# Reading an antibody interface with a RelE/ParE family toxin

The target is a type II toxin-antitoxin system RelE/ParE family toxin from Gammaproteobacteria: MNKRRIVFSPRASERLAQIATFLSEQGLSNAFIINYLQQFERWLNQVLIEFPDSGIPMPEFGAEIRKVCYKKYSFVYRVTASQIEILTVYRENLP

The starting binder is an antibody Fv, made of a heavy (VH) and a light (VL) variable domain: VH: EVQLVESGGGLVKPGGSLKLSCAVSGFTFSDYWMSWIRQTPENRLEWVASISRDGSGIYYPDSVKGRFTISRDNAKNTLFLQMSSLGSEDTAMYYCARNDNSENFLVLISPFDYWGPGTSVTVSS VL: DVQMTQSTSSLSASLGDRVTISCRASQDVLFFLNWYQQKPGGTVKLLIYYADFLQSGVPSRFSGRGSGTDFSLTITNLEREDIATYFCQQSRRFPYTFGGGTKLEIK

Predicted complex (target, then binder):
């Protein structure tokens, strides 16, 4: 079974670094923060590799753009033949 | 045993071109992002290029963008750096390096966990 | 660009000593700071990543500290094989940048 690979854009990586900054300001250890961020990738692989079209369409970004949510973060992504590219990450503002 | 072996360095005149190669063994090459890093005669280390596992993600600093092209051949376990419009500022030892494979998304903030011995490029009139 | 500064370019110490090598970033790099060892002959090896993680196969006498803009590498119980140049490098922001290096010699 040939599966797509998750790829993080420079913008998405910058957003992940900003999340790491926030967690560090909360006093969390480097080890905890790295493991926390790794959980995002593990979850994205579990969901998007198997079900690439399961995300909510994001028409304001383009017809092929979707998002999924995990741990109050939204991951905006695009599916190509070989890749699932994570375009950005942001925190959901809940009511 | 992880091995990275660079080749293709040499003496070149200003404005000239060179293509560097890095032969890789001891790990699954297609699972790793790869980079080029250079060391100037003043011993300064400068990041030069990075390339994703399948070649779809390619990154350069402004100092080489448009002049250098990183590429890879996963079937031949070889990383390449095509350099053009070379000037004296490009004189350096060029190292092939592997980015840590600590789960894909961290690769853009990951260390360079294995380095080759380097190949020397000298730009001189 | 983030400028990385190692204010000490050369350091001499005795076998068994404890030494600390400093690195400063011009902008906040959080903990995305790595340390490399370049031995005479050009071999480069990752020692410490993400400020304080010890790379596999690196002796425990090496350690890293810091966050934000101020970082250090500490080597305890210096051994002869520790003769090398040590570089810090940030991976928080493109372009990735390195410090100027600190050359360690044993008296």
């Amino acid at each position: 079974m040939n599966k797509r690979r998750i790829v993080f854009s420079p913008r998405a990586s910058e957003r992940l670094a900003q999340i790491a900054t926030f967690l560090s300001e909360q006093g969390l250890s480097n080890a905890f923060i790295i493991n926390y961020l790794q959980q995002f990738e593990r979850w994205l692989n579990q969901v998007l590799i198997e079900f690439p079209d399961s995300g909510i369409p994001m028409p304001e970004f383009g017809a092929e753009i979707r998002k999924v949510c995990y741990k109050k973060y939204s991951f905006v992504y695009r599916v190509t033949a070989s890749q699932i590219e994570i375009l950005t990450v942001y925190r959901e503002n809940l009511p | 045993e992880v091995q990275l072996v660079e080749s293709g360095g040499g003496l070149v005149k200003p404005g000239g071109s060179l293509k560097l190669s890095c032969a890789v063994s001891g790990f699954t090459f297609s699972d790793y992002w790869m980079s080029w890093i250079r060391q100037t005669p003043e011993n300064r280390l400068e990041w030069v290029a990075s390339i994703s596992r399948d070649g779809s993600g390619i990154y350069y600093p402004d100092s080489v963008k448009g002049r250098f092209t990183i590429s890879r051949d996963n079937a031949k376990n070889t990383l390449f750096l095509q350099m053009s419009s070379l000037g004296s500022e490009d004189t350096a030892m060029y190292y092939c390096a592997r980015n840590d494979n600590s789960e894909n998304f961290l690769v853009l903030i990951s260390p360079f966990d294995y380095w080759g011995p380097g190949t020397s490029v000298t730009v001189s009139s | 660009d983030v400028q990385m500064t190692q204010s000490t370019s050369s350091l001499s110490a005795s076998l068994g000593d404890r030494v600390t090598i400093s690195c400063r970033a011009s902008q906040d790099v959080l903990f995305f700071l790595n340390w490399y060892q370049q031995k005479p002959g050009g071999t480069v090896k990752l020692l410490i990543y993400y400020a304080d993680f010890l790379q596999s196969g690196v002796p425990s006498r090496f350690s890293g500290r810091g966050s934000g803009t101020d970082f250090s590498l500490t080597i305890t119980n210096l051994e002869r094989e520790d003769i090398a140049t040590y570089f810090c490098q940030q991976s928080r922001r493109f372009p990735y940048t390195f410090g100027g290096g600190t050359k360690l010699e044993i008296k």

Residues are numbered sequentially along each chain, without an antibody numbering scheme. All structures and binding effects here are computed, not measured, and may be mistaken.

The site is mostly helical, with a stretch of strand alongside. In the starting model, VL lays hydrophobic side chains against target Ala17, Ala20, Thr21, Ile33 and Ile34, hydrogen bonds to target Asn30, and pairs two arginines with target Glu14. VH Phe105, in the CDR-H3 loop, sits among target Phe8, Leu16, Leu37, Gln38 and Glu41, while VH Asp31 meets target Arg5 on the strand.

Each mutant is made from, and compared with, the parent, meaning the best design so far.

## VH N104P

Carrying VH N104P, the binder is predicted to bind the target less readily. In the parent, VH Asn104 of CDR-H3 rests against target Glu41 and hydrogen bonds to it through the backbone. Proline has no backbone NH and restricts the shape of a loop, either of which could disturb this arrangement. The mutant cannot be placed reliably on the target, so that remains an inference. The parent stays.

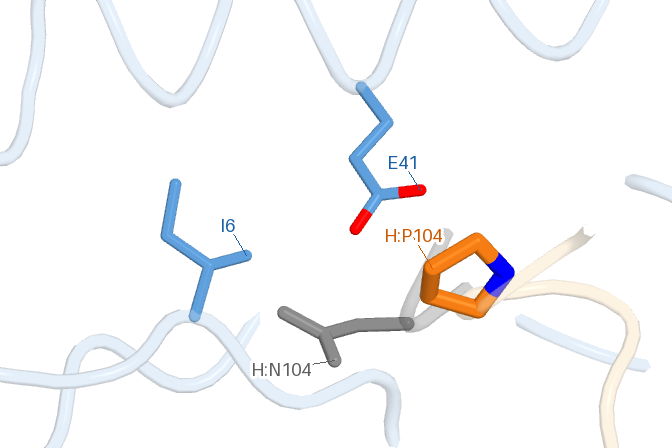
VH N104P near target Ile6 and Glu41, with the old side chain in gray, the new one in orange and target residues in blue. These views use one predicted model apiece and draw its polar contacts as dashes; the text counts only contacts that most of the models share.

## VL R92N

When you put VL R92N into the binder, predicted affinity falls. VL Arg92, in CDR-L3, forms a salt bridge with target Glu14 and leans on target Ala17. The mutant's contacts are uncertain, but asparagine is short and neutral and cannot replace the charge pair, a plausible reason for the loss. Arginine is kept.

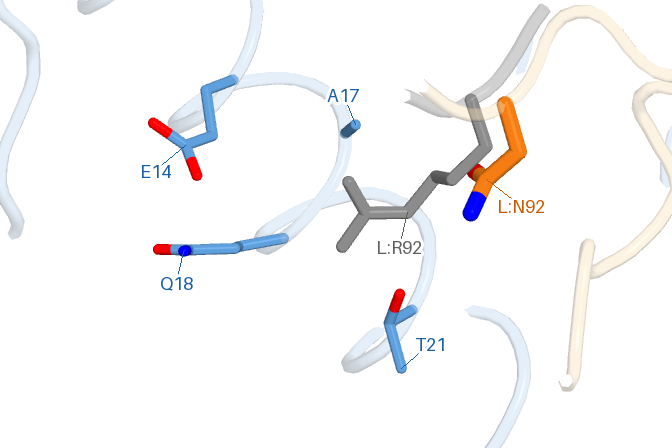
VL R92N with target Glu14, Ala17, Gln18 and Thr21.

## VH Y59W and VL L30W

The mutant combining VH Y59W and VL L30W seems, by prediction, to bind less strongly than the parent. VH Tyr59 in CDR-H2 touches target Pro10, and VL Leu30 in CDR-L1 lies against target Ala20 and Thr21. Tryptophan may be too bulky at either place, but with joint substitutions and no dependable structure, neither can be singled out. Both are dropped.

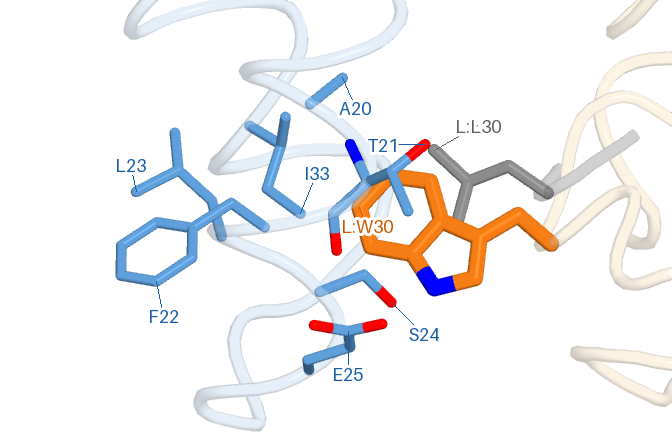
VL L30W with target residues including Ala20, Thr21, Ser24 and Ile33.

## VH D31T and VL D52H

Computed affinity after VH D31T and VL D52H stands below that of the parent. VH Asp31 in CDR-H1 makes the salt bridge to target Arg5, and VL Asp52 in CDR-L2 hydrogen bonds to target Asn30. Threonine removes the charge from the first, and histidine changes the size and bonding geometry of the second. Either could be costly, and the mutant's placement is too uncertain to tell. Both aspartates stay.

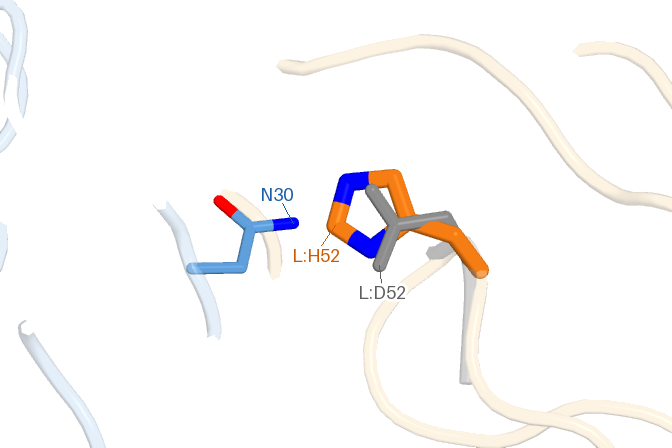
VL D52H beside target Asn30, with the mutant laid onto the parent's pose.

## VH N104R

With VH N104R, the binder is expected to engage the target less readily. Since VH Asn104 touches target Glu41, a positive charge here might look attractive. A salt bridge needs suitable geometry as well as proximity, however, and the long arginine may fit poorly. No trustworthy arrangement emerges to test that idea, and the parent is retained.

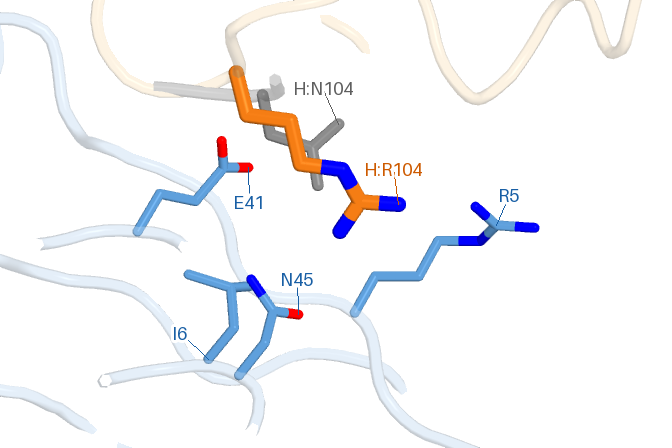
VH N104R with target Arg5, Ile6, Glu41 and Asn45.

## VH L106N

Putting VH L106N into the binder lowers its modelled affinity. VH Leu106 in CDR-H3 only grazes target Ile34, Leu37 and Gln38, and the asparagine's position is unresolved, so contacts explain little. A polar amide may be unwelcome by this largely hydrophobic patch, or leucine may help shape the loop. Leucine stays.

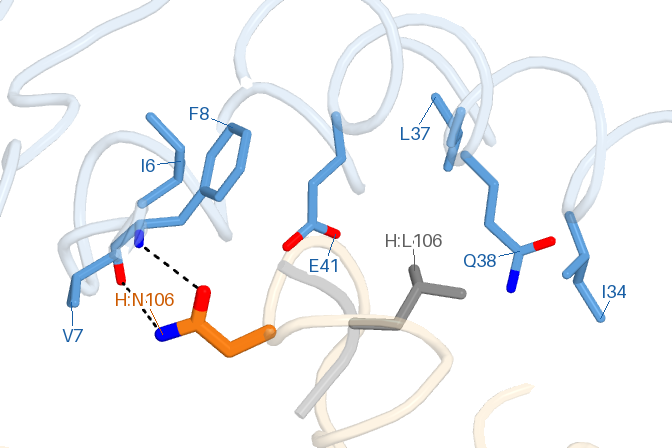
VH L106N with target residues including Phe8, Ile34, Leu37 and Gln38.

## VH N104Q and VH L108I

It appears that the mutant with VH N104Q and VH L108I has weaker predicted binding than the parent. In the parent's CDR-H3, Asn104 contacts target Glu41 and Leu108 contacts target Ser13. Both substitutions are conservative: glutamine adds a methylene, and isoleucine moves a branch nearer the backbone. The loop may be sensitive to such details, though the model is too unsure to show how. Neither is kept.

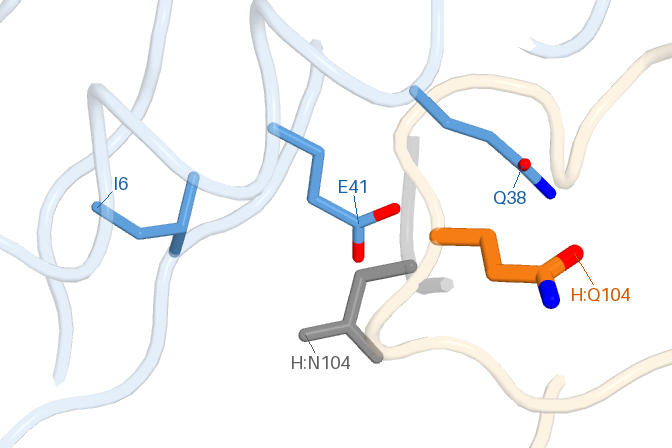
VH N104Q with target Ile6, Gln38 and Glu41.

## VH E103Y

Predicted affinity after VH E103Y stands above that of the parent. VH Glu103 in CDR-H3 merely brushes target Glu41, whereas tyrosine settles against target Ile34 and Gln38. The gain plausibly comes from exchanging an acid near another acid for a ring that covers helix surface.

Other contacts shift too. VH Asn104 gains a hydrogen bond to the backbone of target Ile6, and VL Phe53 reaches target Ile34. Meanwhile VH Ser56, Tyr59 and Leu108 lose their respective contacts with target Gln83, Pro10 and Ser13. This mutant becomes the parent.

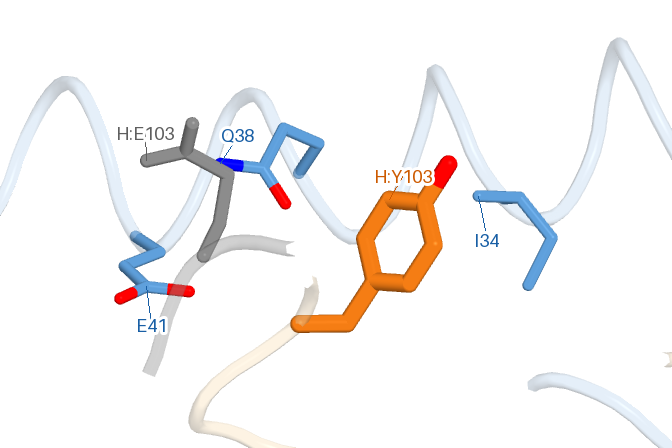
VH E103Y with target Ile34, Gln38 and Glu41.

## VL F31N

Given VL F31N, the binder is predicted to bind far less readily. VL Phe31 in CDR-L1 spreads its ring across target Asn30, Ile33 and Ile34. A small polar amide probably cannot cover those isoleucines as well, although the mutant has no reliable bound structure. The substitution is discarded.

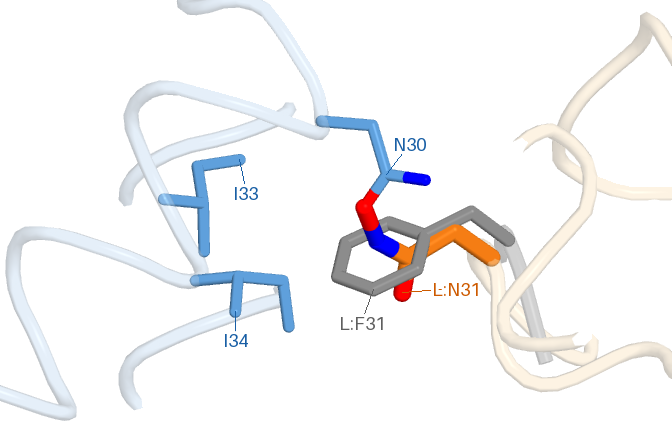
VL F31N with target Asn30, Ile33 and Ile34.

## VL L30T

When you introduce VL L30T, computed affinity rises sharply. In this parent, VL Leu30 simply rests on target Thr21. Threonine keeps that contact and adds a hydrogen bond to the same residue, which suggests that a compact side chain with both a methyl and a hydroxyl suits this partly polar spot.

Nearby, VL Phe32 gains contact with target Ala20 and VL Arg92 with target Ala17. VL Asp28 also comes close to target Glu25, a potentially repulsive pairing. The mutant becomes the parent, carrying VH E103Y and VL L30T.

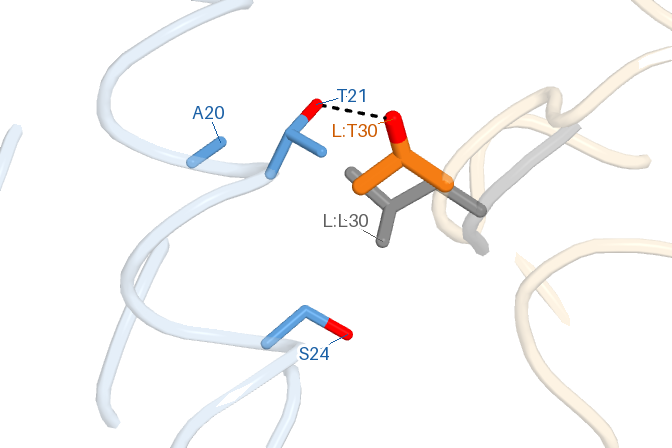
VL L30T with target Ala20, Thr21 and Ser24.

## VL F31D

The VL F31D mutant seems, in the model, to bind far less strongly than the parent. VL Phe31 now touches target Ser24 as well as Asn30, Ile33 and Ile34. Where aspartate would sit is unclear, but burying a charge against isoleucines is generally costly. Since neutral asparagine also fares badly, losing the large hydrophobic ring is the likelier shared cause. Phenylalanine stays.

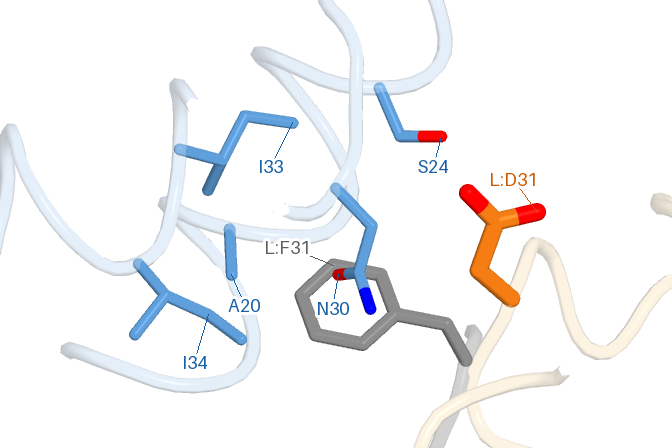
VL F31D with target Ala20, Ser24, Asn30, Ile33 and Ile34.

## VH N104P and VH I109H

Expected affinity after VH N104P and VH I109H stands above that of the parent. VH Pro104 still touches target Glu41, but gives up asparagine's contact with target Phe8 and its hydrogen bonds to target Glu41 and the Ile6 backbone. Further along CDR-H3, Ile109 has no consistent target partner, whereas His109 lies against target Ala17.

VH Leu106 now nestles among target Leu16, Ala17 and Leu37. In exchange, VH Tyr103 loses target Gln38, VH Phe105 loses target Leu16, and VL Phe32 loses target Ala20. The loop appears to have repacked.

Recall that VH N104P alone lowers predicted affinity in the starting design. Here it has both a companion substitution and a different parent, so the gain cannot be assigned to either residue. Both are carried forward.

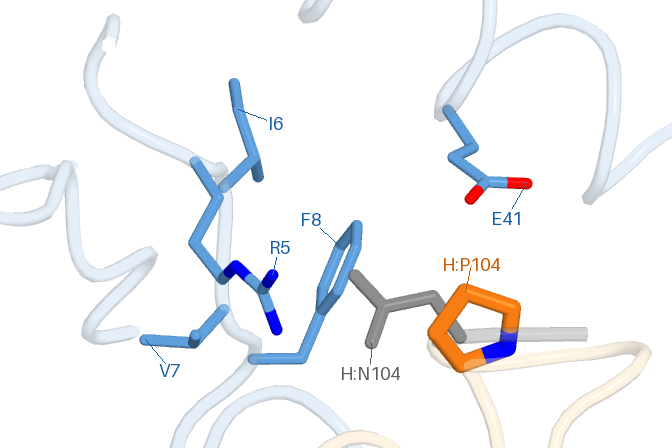
VH N104P with target Arg5, Ile6, Val7, Phe8 and Glu41.

## VL Y50F

Bearing VL Y50F, the binder is predicted to bind about as before. At this CDR-L2 position, both residues lie against target Ile34 and hydrogen bond through the backbone to target Asn30. Neither interaction needs the tyrosine hydroxyl, which probably explains the tolerance. The parent keeps its tyrosine.

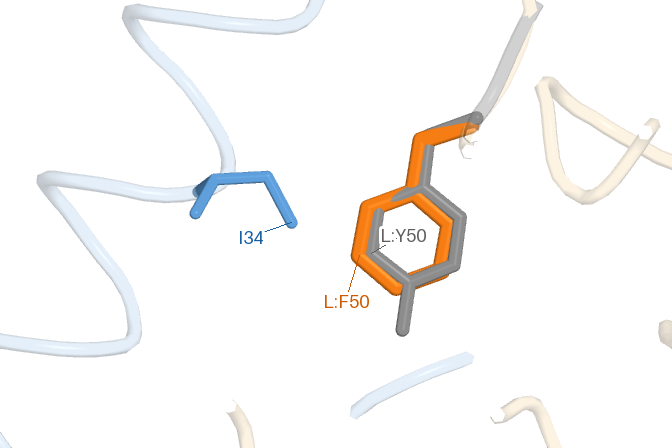
VL Y50F beside target Ile34.

## VL F32Y

When you put VL F32Y into the binder, predicted affinity falls steeply. Both rings at this CDR-L1 position touch target Ala17, and the one contact lost is a hydrogen bond from framework residue VL Ser67 to target Ser24. That hardly explains so large a drop. One possibility is that the added hydroxyl is crowded or buried without a partner. The parent is unchanged.

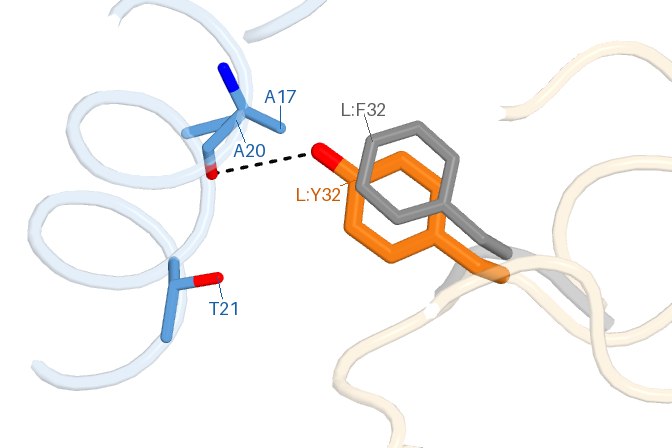
VL F32Y with target Ala17, Ala20 and Thr21.

## VL F32D

The computation suggests that the VL F32D mutant binds less strongly than the parent. VL Phe32 rests on target Ala17, while aspartate makes no lasting target contact. A short charged group is a poor partner for an alanine methyl. Taken with tyrosine, this hints that the position favors a nonpolar side chain, though the contacts do not explain why tyrosine costs more. Phenylalanine is retained.

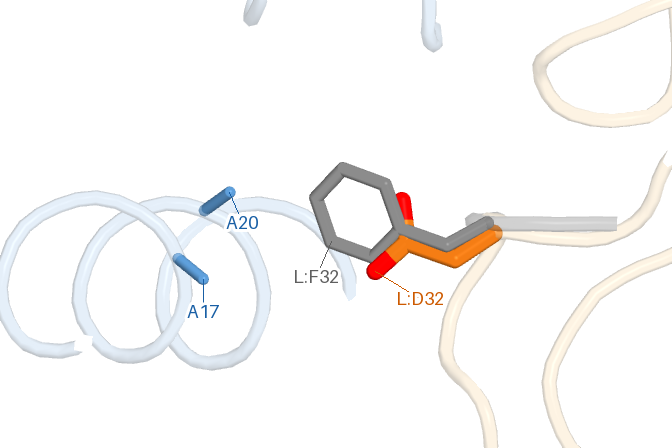
VL F32D with target Ala17 and Ala20.

## VL A51Y

Modelled affinity after VL A51Y stands roughly level with that of the parent. VL Ala51 in CDR-L2 scarcely reaches target Asn30, and tyrosine makes fuller contact. However, VL Asp52 stops packing against that residue, so gain and loss may cancel. The bond from VL Ser67 to target Ser24 also disappears, making it a doubtful explanation for the VL F32Y result. Alanine stays.

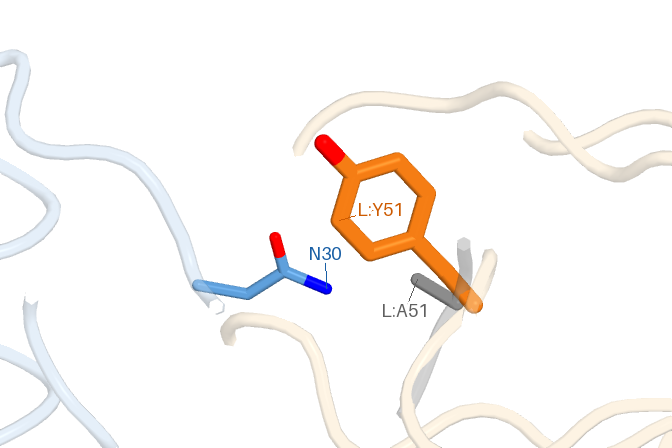
VL A51Y beside target Asn30.

## The resulting design

The best design overall carries VH E103Y, N104P and I109H together with VL L30T. It is predicted to bind far better than the start, and its interface is modelled with confidence.

Its sequence is: VH: EVQLVESGGGLVKPGGSLKLSCAVSGFTFSDYWMSWIRQTPENRLEWVASISRDGSGIYYPDSVKGRFTISRDNAKNTLFLQMSSLGSEDTAMYYCARNDNSYPFLVLHSPFDYWGPGTSVTVSS VL: DVQMTQSTSSLSASLGDRVTISCRASQDVTFFLNWYQQKPGGTVKLLIYYADFLQSGVPSRFSGRGSGTDFSLTITNLEREDIATYFCQQSRRFPYTFGGGTKLEIK

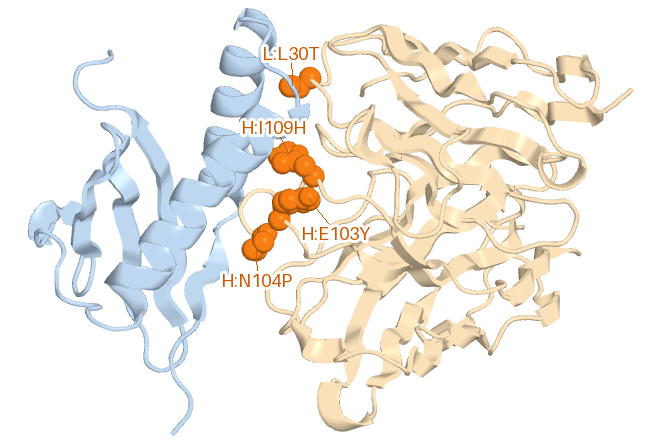
The whole final complex, with the target in pale blue, the binder in pale orange and side chains that differ from the start as orange spheres.

## What this target wants from a binder

The predictions favor aromatic cover for the target's helical surface. Target Ile34 is met by VL Phe31, Tyr50 and Phe53 and by VH Tyr103, with phenylalanine serving about equally at VL 50. They also favor phenylalanine at VL 32 against target Ala17, and a small hydrogen-bonding threonine at VL 30 against target Thr21.

In CDR-H3, the favored design places hydrophobic VH Phe105 and Leu106 over target Phe8, Leu16 and Leu37, although VH Phe105 is supported by its contacts alone. VH Pro104 and His109 are favored as a pair, alongside VH Tyr103 and VL Thr30. Among the polar contacts, the predictions support keeping VL Arg92 opposite target Glu14 and, less certainly, VH Asp31 opposite target Arg5 and VL Asp52 beside target Asn30.

They weigh most heavily against small polar or acidic residues at VL 31 and tyrosine at VL 32. They also disfavor aspartate at VL 32, asparagine at VH 106, tryptophans at VH 59 and VL 30 together, and a lone proline or arginine at VH 104 in the starting loop.